Side-chain replacements in an antibody Fv against an archaeal YggU-family protein

The site on this target, an archaeal ACR protein of the YggU family, poses a problem of mixed chemistry. Acidic side chains cluster on and near a helix, the loop after that helix carries basic ones, and neighboring strands present hydrophobic groups. A binder has to accommodate all of these within one footprint.

Target sequence, possibly a single domain of the protein: MKVNVRVIPNSKKEDIVIDGEKLKIHLKAKAINNEANKSLIELLSEHYNKRKSEIKIVRGLKSRNKVVKIL

Starting Fv: VH: EVQLQQSGTVLARPGASVKMSCKASGYTFTKSNMHWVKQRPGQGLEWIGTINPSRGWTSYNQKFKGKAKLTAVTSASTAYMEVSSLTNEDSAVYYCTRTDKEDRIFFVYWGQGTSVTVSS VL: DVLMTQTPLSLPVSLGDQASISCRSSQSRFFENGEKFLEWYLQKPGQSPKLLIYKASNRASGVPDRFSGSGSGTDFTLKISRVEAEDLGVYYCFQTILRFTFGGGTKLEIK

Binder residues are marked HC (heavy chain) or LC (light chain), and unmarked residues belong to the target. Numbering is sequential along each chain and follows no antibody scheme. All structures and binding effects described here are model predictions, and none is an experimental measurement.

In the starting design, CDR-H2 meets Glu14, Glu42 and Glu46, CDR-H3 lies against Asn49 and Lys50, and the light chain covers Met1, Val3 and Ile18. This design is the first running best, and each variant is built on and compared with the running best of the moment.

(1) HC Lys101Arg is computed to be favorable and becomes the running best. The lysine in CDR-H3 only grazes Asn49, whereas the arginine hydrogen-bonds to the backbone of Ser45 and Lys50. Both are positive, so the gain probably comes from the guanidinium group, whose spread of donors suits carbonyls near the end of a helix. Nearby, HC Arg104 leaves Asn49 and forms a salt bridge with Glu54.

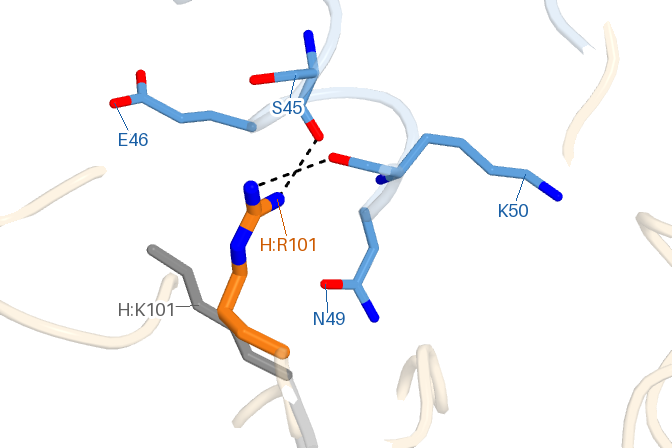
HC Lys101Arg beside Ser45, Glu46, Asn49 and Lys50, with the old side chain in gray, the new one in orange and target residues in blue. These views use one predicted model apiece and draw its polar contacts as dashes; a bond that most other predictions lack is treated as absent in the text.

(2) HC Arg101Trp, HC Phe106Tyr and LC Leu98Ile together are computed to be strongly unfavorable, and the variant is dropped. No reliable complex is predicted. In the running best, HC Arg101 bonds to the target backbone, HC Phe106 rests on Tyr48 and Asn49, and LC Leu98 lies against Glu21, Lys22 and Leu23. Losing the guanidinium is a plausible cause, but the replacements cannot be separated.

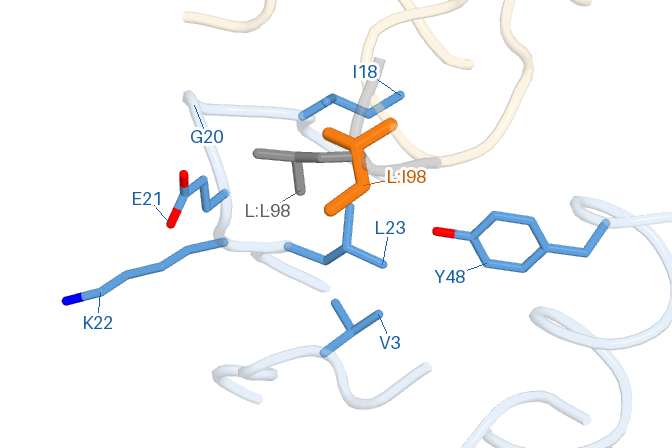
LC Leu98Ile with Val3, Ile18, Gly20, Glu21, Lys22, Leu23 and Tyr48.

(3) LC Phe30Leu, in CDR-L1, is computed to be strongly unfavorable and is not kept. Phenylalanine packs against Met1, which leucine scarcely reaches, suggesting that the broad aromatic face matters. CDR-H2 also rearranges: HC Arg55 loses its salt bridges to Glu14 and Glu46, while HC Thr58, HC Ser59 and HC Tyr60 gain hydrogen bonds. The penalty may therefore reflect a shift of the whole Fv.

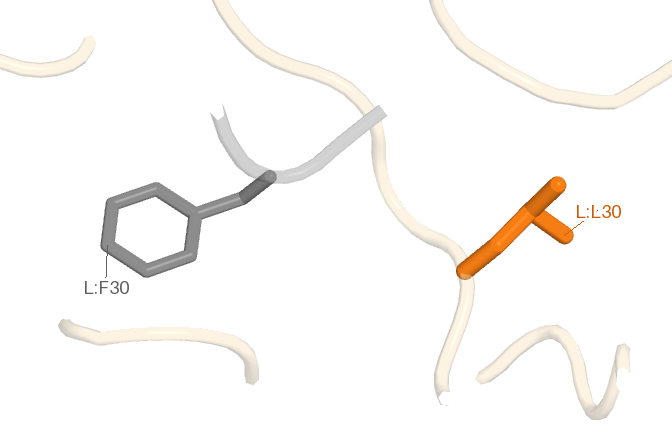
LC Phe30Leu, with the earlier binder superposed on the new pose and no target residue near enough to draw.

(4) For HC Arg104Glu, HC Ile105Glu and LC Leu98Val combined, the computed effect is strongly unfavorable, so the running best stands. The model cannot place this variant with confidence. HC Arg104 had paired with Glu54 while sitting near the like-charged Arg51, and a glutamate could simply trade one repulsion for another. The HC Ile105 backbone bond to Asn49 and the LC Leu98 packing are also at stake, leaving the cause unresolved.

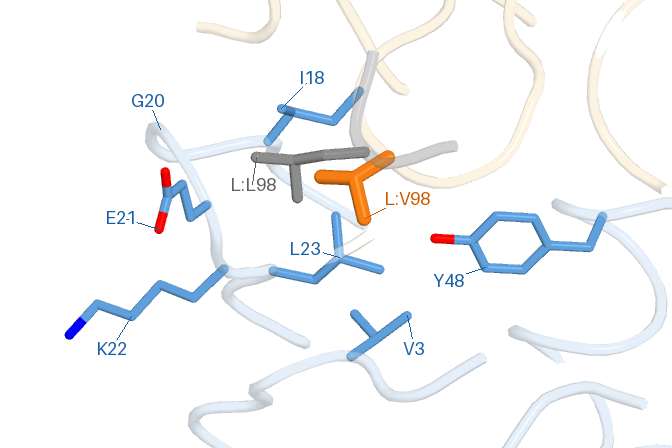
LC Leu98Val with Val3, Ile18, Gly20, Glu21, Lys22, Leu23 and Tyr48.

(5) A variant with HC Asn33Ser, LC Arg29Tyr and LC Lys36Asn is computed to be strongly unfavorable and is set aside. In CDR-H1, the asparagine's bond to the Glu46 backbone gives way to a serine bond to the same residue. LC Tyr29 packs on Met1 but forfeits the arginine's salt bridge to Glu21, and LC Asn36 loses faint contacts with Lys50 and Leu71. HC Arg55 and HC Trp57 also lose their bonds to Glu46. Weaker pairing with the target's acids may contribute, though no replacement is isolated.

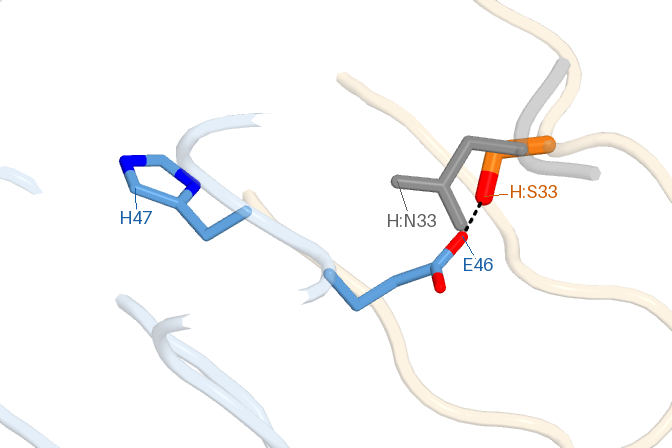
HC Asn33Ser next to Glu46 and His47.

(6) HC Arg55Gln is computed to be unfavorable and is not carried forward. This CDR-H2 arginine forms salt bridges with Glu14, Glu42 and Glu46 and a hydrogen bond with Ser39. Glutamine, shorter and neutral, holds no lasting contact, and HC Trp57 loses its bond to Glu46. The acidic cluster appears to need a long cationic partner here.

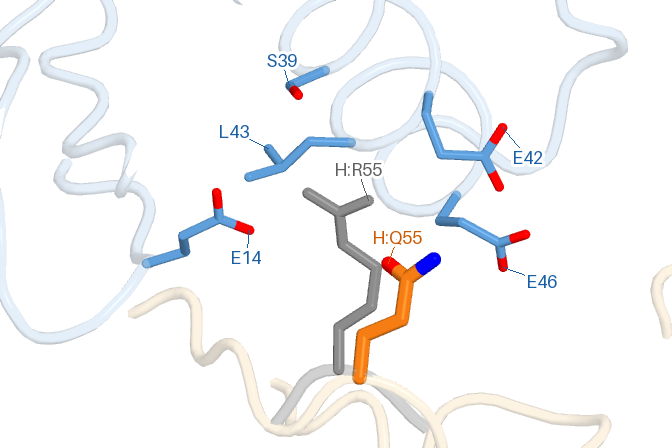
HC Arg55Gln with Glu14, Ser39, Glu42, Leu43 and Glu46.

(7) HC Thr99Asp is computed to be about neutral, leaving the running best unchanged. Threonine in CDR-H3 packs against Asn49, while aspartate only brushes it. Elsewhere, HC Arg101 loses its bond to the Lys50 backbone and HC Tyr60 gains a backbone bond to Ile16. Such gains and losses may roughly cancel.

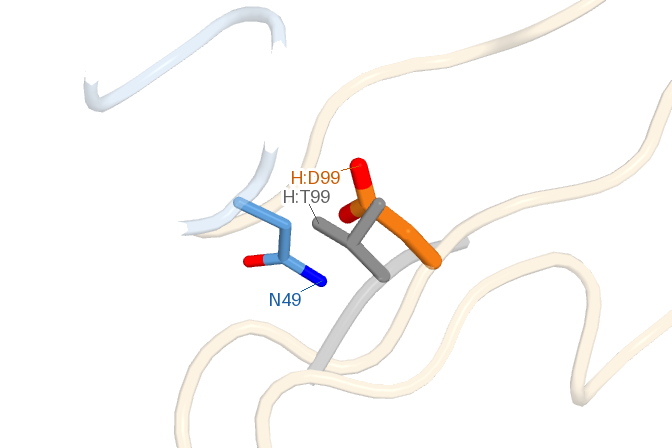
HC Thr99Asp beside Asn49.

(8) HC Arg104Gln is computed to be favorable, and this variant takes over as the running best. The arginine's salt bridge to Glu54 came with a positive charge close to Arg51. Glutamine still reaches Glu54, now by a hydrogen bond, and packs on Lys50, while HC Arg101 adds a bond to Asn49. Relief of repulsion with a polar contact preserved is the likely explanation, even though HC Arg55 loses its salt bridge to Glu46 and LC Arg29 its bridge to Glu21.

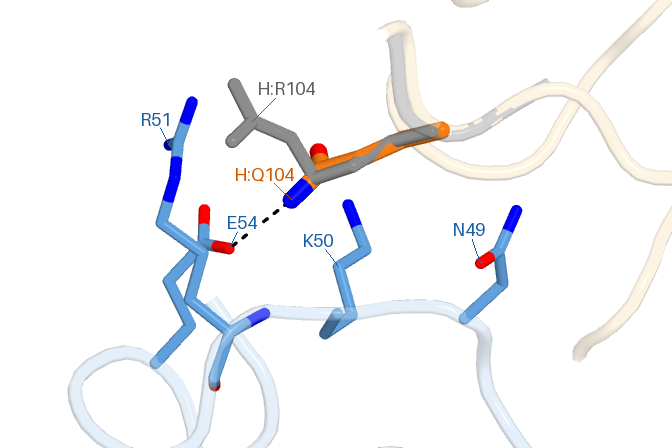
HC Arg104Gln with Asn49, Lys50, Arg51 and Glu54.

(9) HC Arg101Gly is computed to be strongly unfavorable and is discarded. No dependable pose emerges. Glycine has no side chain to bond to Asn49 or to the Ser45 and Lys50 backbone, and it may also loosen CDR-H3. Together with variant 1, this single replacement supports a role for the arginine as an anchor.

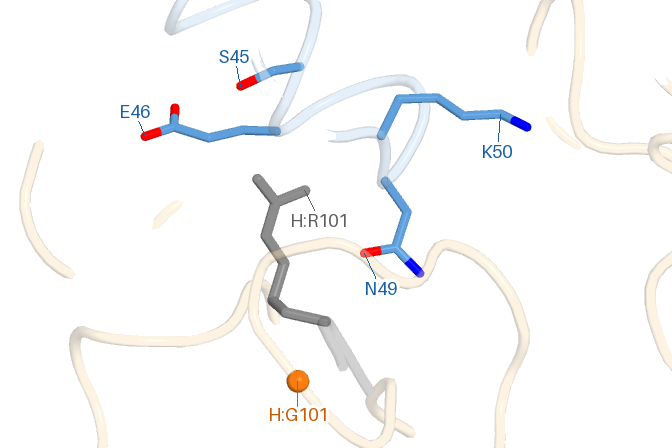
HC Arg101Gly superposed on the earlier design's pose, with Ser45, Glu46, Asn49 and Lys50.

(10) HC Glu102Ser makes essentially no computed difference and is not adopted. The CDR-H3 glutamate has only marginal contact with Arg51, and serine has no steady contact at all. Despite the opposite charges, the original pairing seems too loose to contribute much.

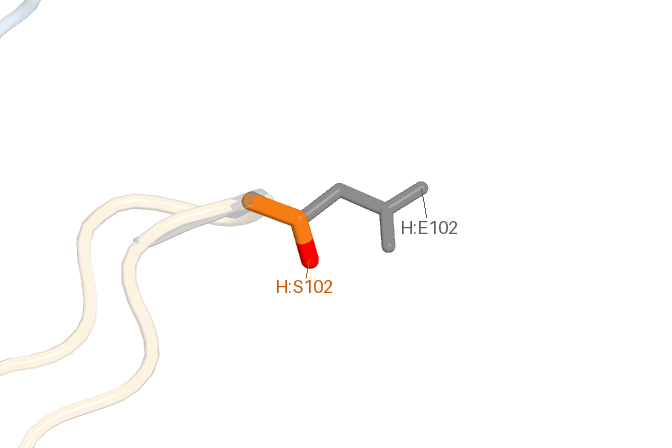
HC Glu102Ser, with no target residue close enough to be drawn.

(11) The combination of HC Asn33Ser, LC Phe37Leu and LC Leu98Trp is computed to be unfavorable, and the running best remains. HC Ser33 does not keep the bond to the Glu46 backbone. LC Leu37 retains Met1 but loses the phenylalanine's packing on Lys50 and Ile70. LC Trp98 gains Val3 while giving up Ile18 and Lys22, and HC Arg55 lets go of Glu14 and Ser39. Any of these losses could contribute.

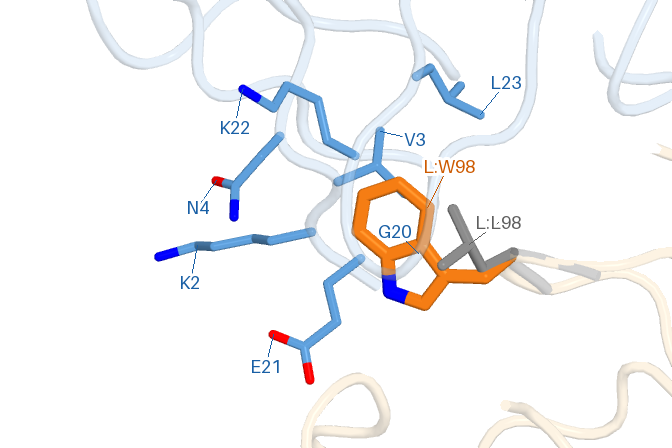
LC Leu98Trp with Lys2, Val3, Asn4, Gly20, Glu21, Lys22 and Leu23.

(12) HC Gln104Leu is computed to be unfavorable, so glutamine stays. Leucine packs against Asn49 and Arg51 in place of Lys50 and cannot hydrogen-bond to Glu54. Because both side chains are neutral, removing the positive charge is probably only part of what glutamine offers. A polar tip appears to suit this charged surface better than a hydrocarbon.

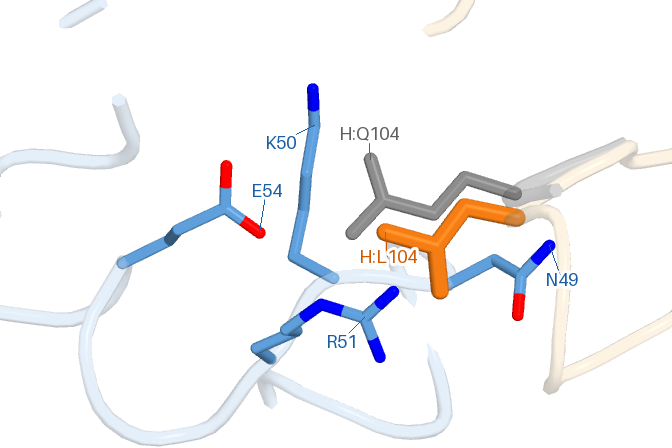
HC Gln104Leu with Asn49, Lys50, Arg51 and Glu54.

(13) HC Ser54Arg, LC Phe31Ser and LC Ile97Thr are jointly computed to be favorable, and all pass into the new running best. HC Ser54 had no steady contact, whereas the arginine forms salt bridges with Glu42 and Glu46. LC Ser31 gives up the phenylalanine's packing on Met1 and Val3, but LC Phe30 now packs on Met1. LC Thr97, like isoleucine, touches Met1 and bonds through its backbone to Tyr48. The added salt bridges are an attractive explanation, although no variant tests them alone.

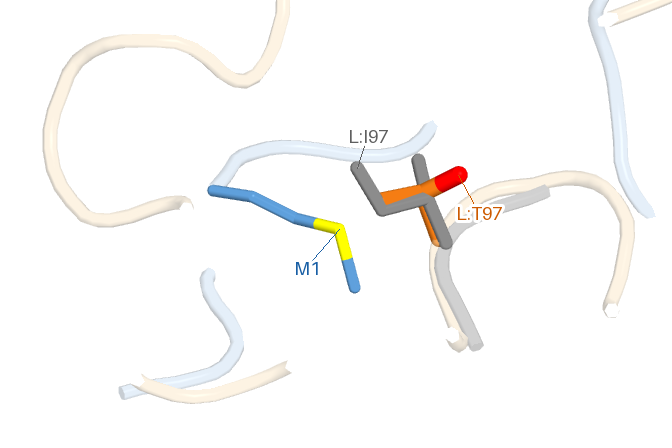
LC Ile97Thr beside Met1.

(14) With LC Glu32Asp, computed binding is about the same, and the replacement is not retained. The CDR-L1 glutamate skims Lys69, the shorter aspartate skims Met1, and LC Asn33 gains packing on Met1. Neither acid engages the target firmly, which fits a peripheral position.

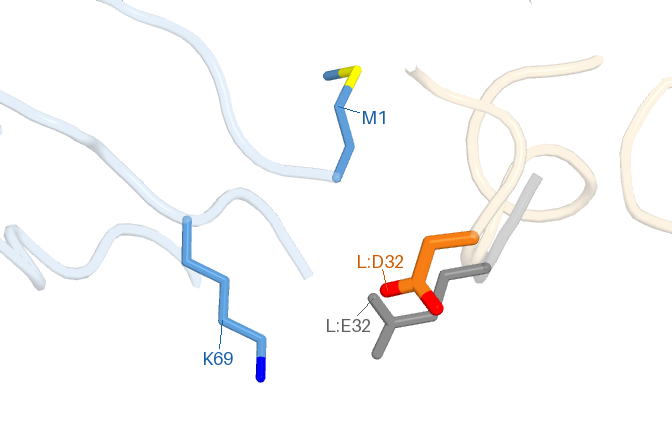
LC Glu32Asp with Met1 and Lys69.

(15) HC Ile105Glu is computed to be neither favorable nor unfavorable, and the running best is unchanged. Both residues bond to Asn49 through their own backbone, which probably explains why so different a side chain is tolerated. The result also suggests that this replacement alone does not account for variant 4, although the background differs.

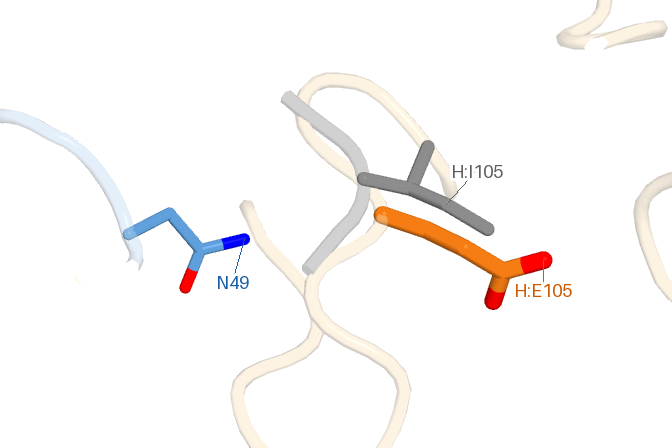
HC Ile105Glu beside Asn49.

(16) HC Ile105Glu, LC Arg29Leu and LC Glu32Asp together are computed to be strongly unfavorable and are not kept. The variant yields no trustworthy pose. The acidic replacements are each neutral alone, which points to LC Arg29Leu or to the combination, perhaps through added negative charge against an acid-rich site. LC Arg29 only grazes Asn4 and Glu21 in the running best, so its contacts do not explain the size of the loss.

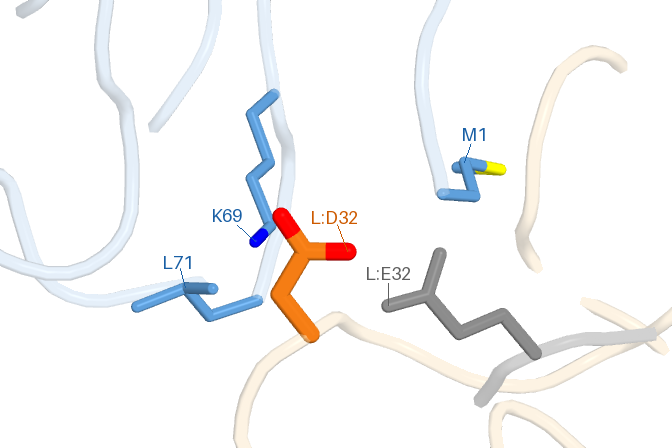
LC Glu32Asp, from the variant superposed on the earlier design's pose, with Met1, Lys69 and Leu71.

(17) LC Arg99Thr is computed to have little effect and is not taken up. The CDR-L3 arginine packs against Ile18 without forming a salt bridge, and threonine makes only slight contact there. That packing appears to be dispensable.

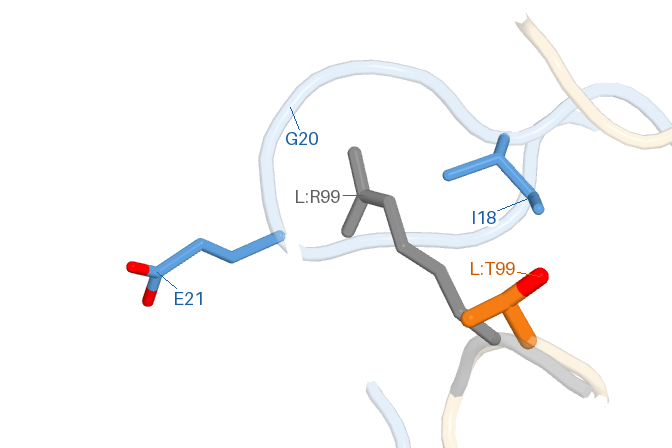
LC Arg99Thr with Ile18, Gly20 and Glu21.

The best design overall is variant 13, which carries HC Ser54Arg, HC Lys101Arg, HC Arg104Gln, LC Phe31Ser and LC Ile97Thr. It is computed to be far more favorable than the start, and its interface is predicted with confidence.

Final Fv: VH: EVQLQQSGTVLARPGASVKMSCKASGYTFTKSNMHWVKQRPGQGLEWIGTINPRRGWTSYNQKFKGKAKLTAVTSASTAYMEVSSLTNEDSAVYYCTRTDREDQIFFVYWGQGTSVTVSS VL: DVLMTQTPLSLPVSLGDQASISCRSSQSRFSENGEKFLEWYLQKPGQSPKLLIYKASNRASGVPDRFSGSGSGTDFTLKISRVEAEDLGVYYCFQTTLRFTFGGGTKLEIK

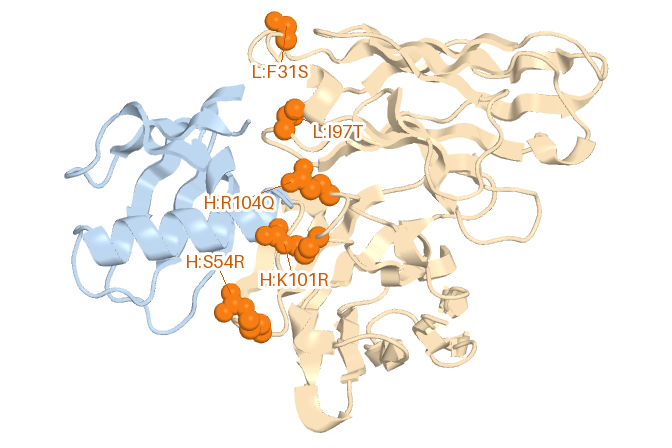
The whole final complex, with the target in pale blue, the binder in pale orange and side chains that differ from the start as orange spheres.

The predictions favor a binder that treats each part of this site differently. The acidic cluster of Glu14, Glu42 and Glu46 calls for arginine at HC 55 and probably at HC 54, with HC Trp57 packed alongside. The end of the helix and the following loop favor arginine at HC 101, donating hydrogen bonds to Asn49 and the Ser45 and Lys50 backbone. Between Arg51 and Glu54, HC 104 does best with neutral, polar glutamine.

Around Met1, the predictions favor an aromatic ring at LC 30. LC Phe37, LC Leu98 and HC Phe106 supply further packing, and HC Asn33 bonds to the Glu46 backbone. These are reasonable to retain, although they are replaced only in combinations. HC 99, HC 102, HC 105, LC 32 and LC 99 each tolerate the single replacement tried.

The changes predicted to be worth avoiding are removing the arginine at HC 55 or HC 101, shrinking LC Phe30 to leucine, and placing a cation or a purely hydrophobic side chain at HC 104. Replacements that are tolerated singly should not be assumed to remain so when combined with others.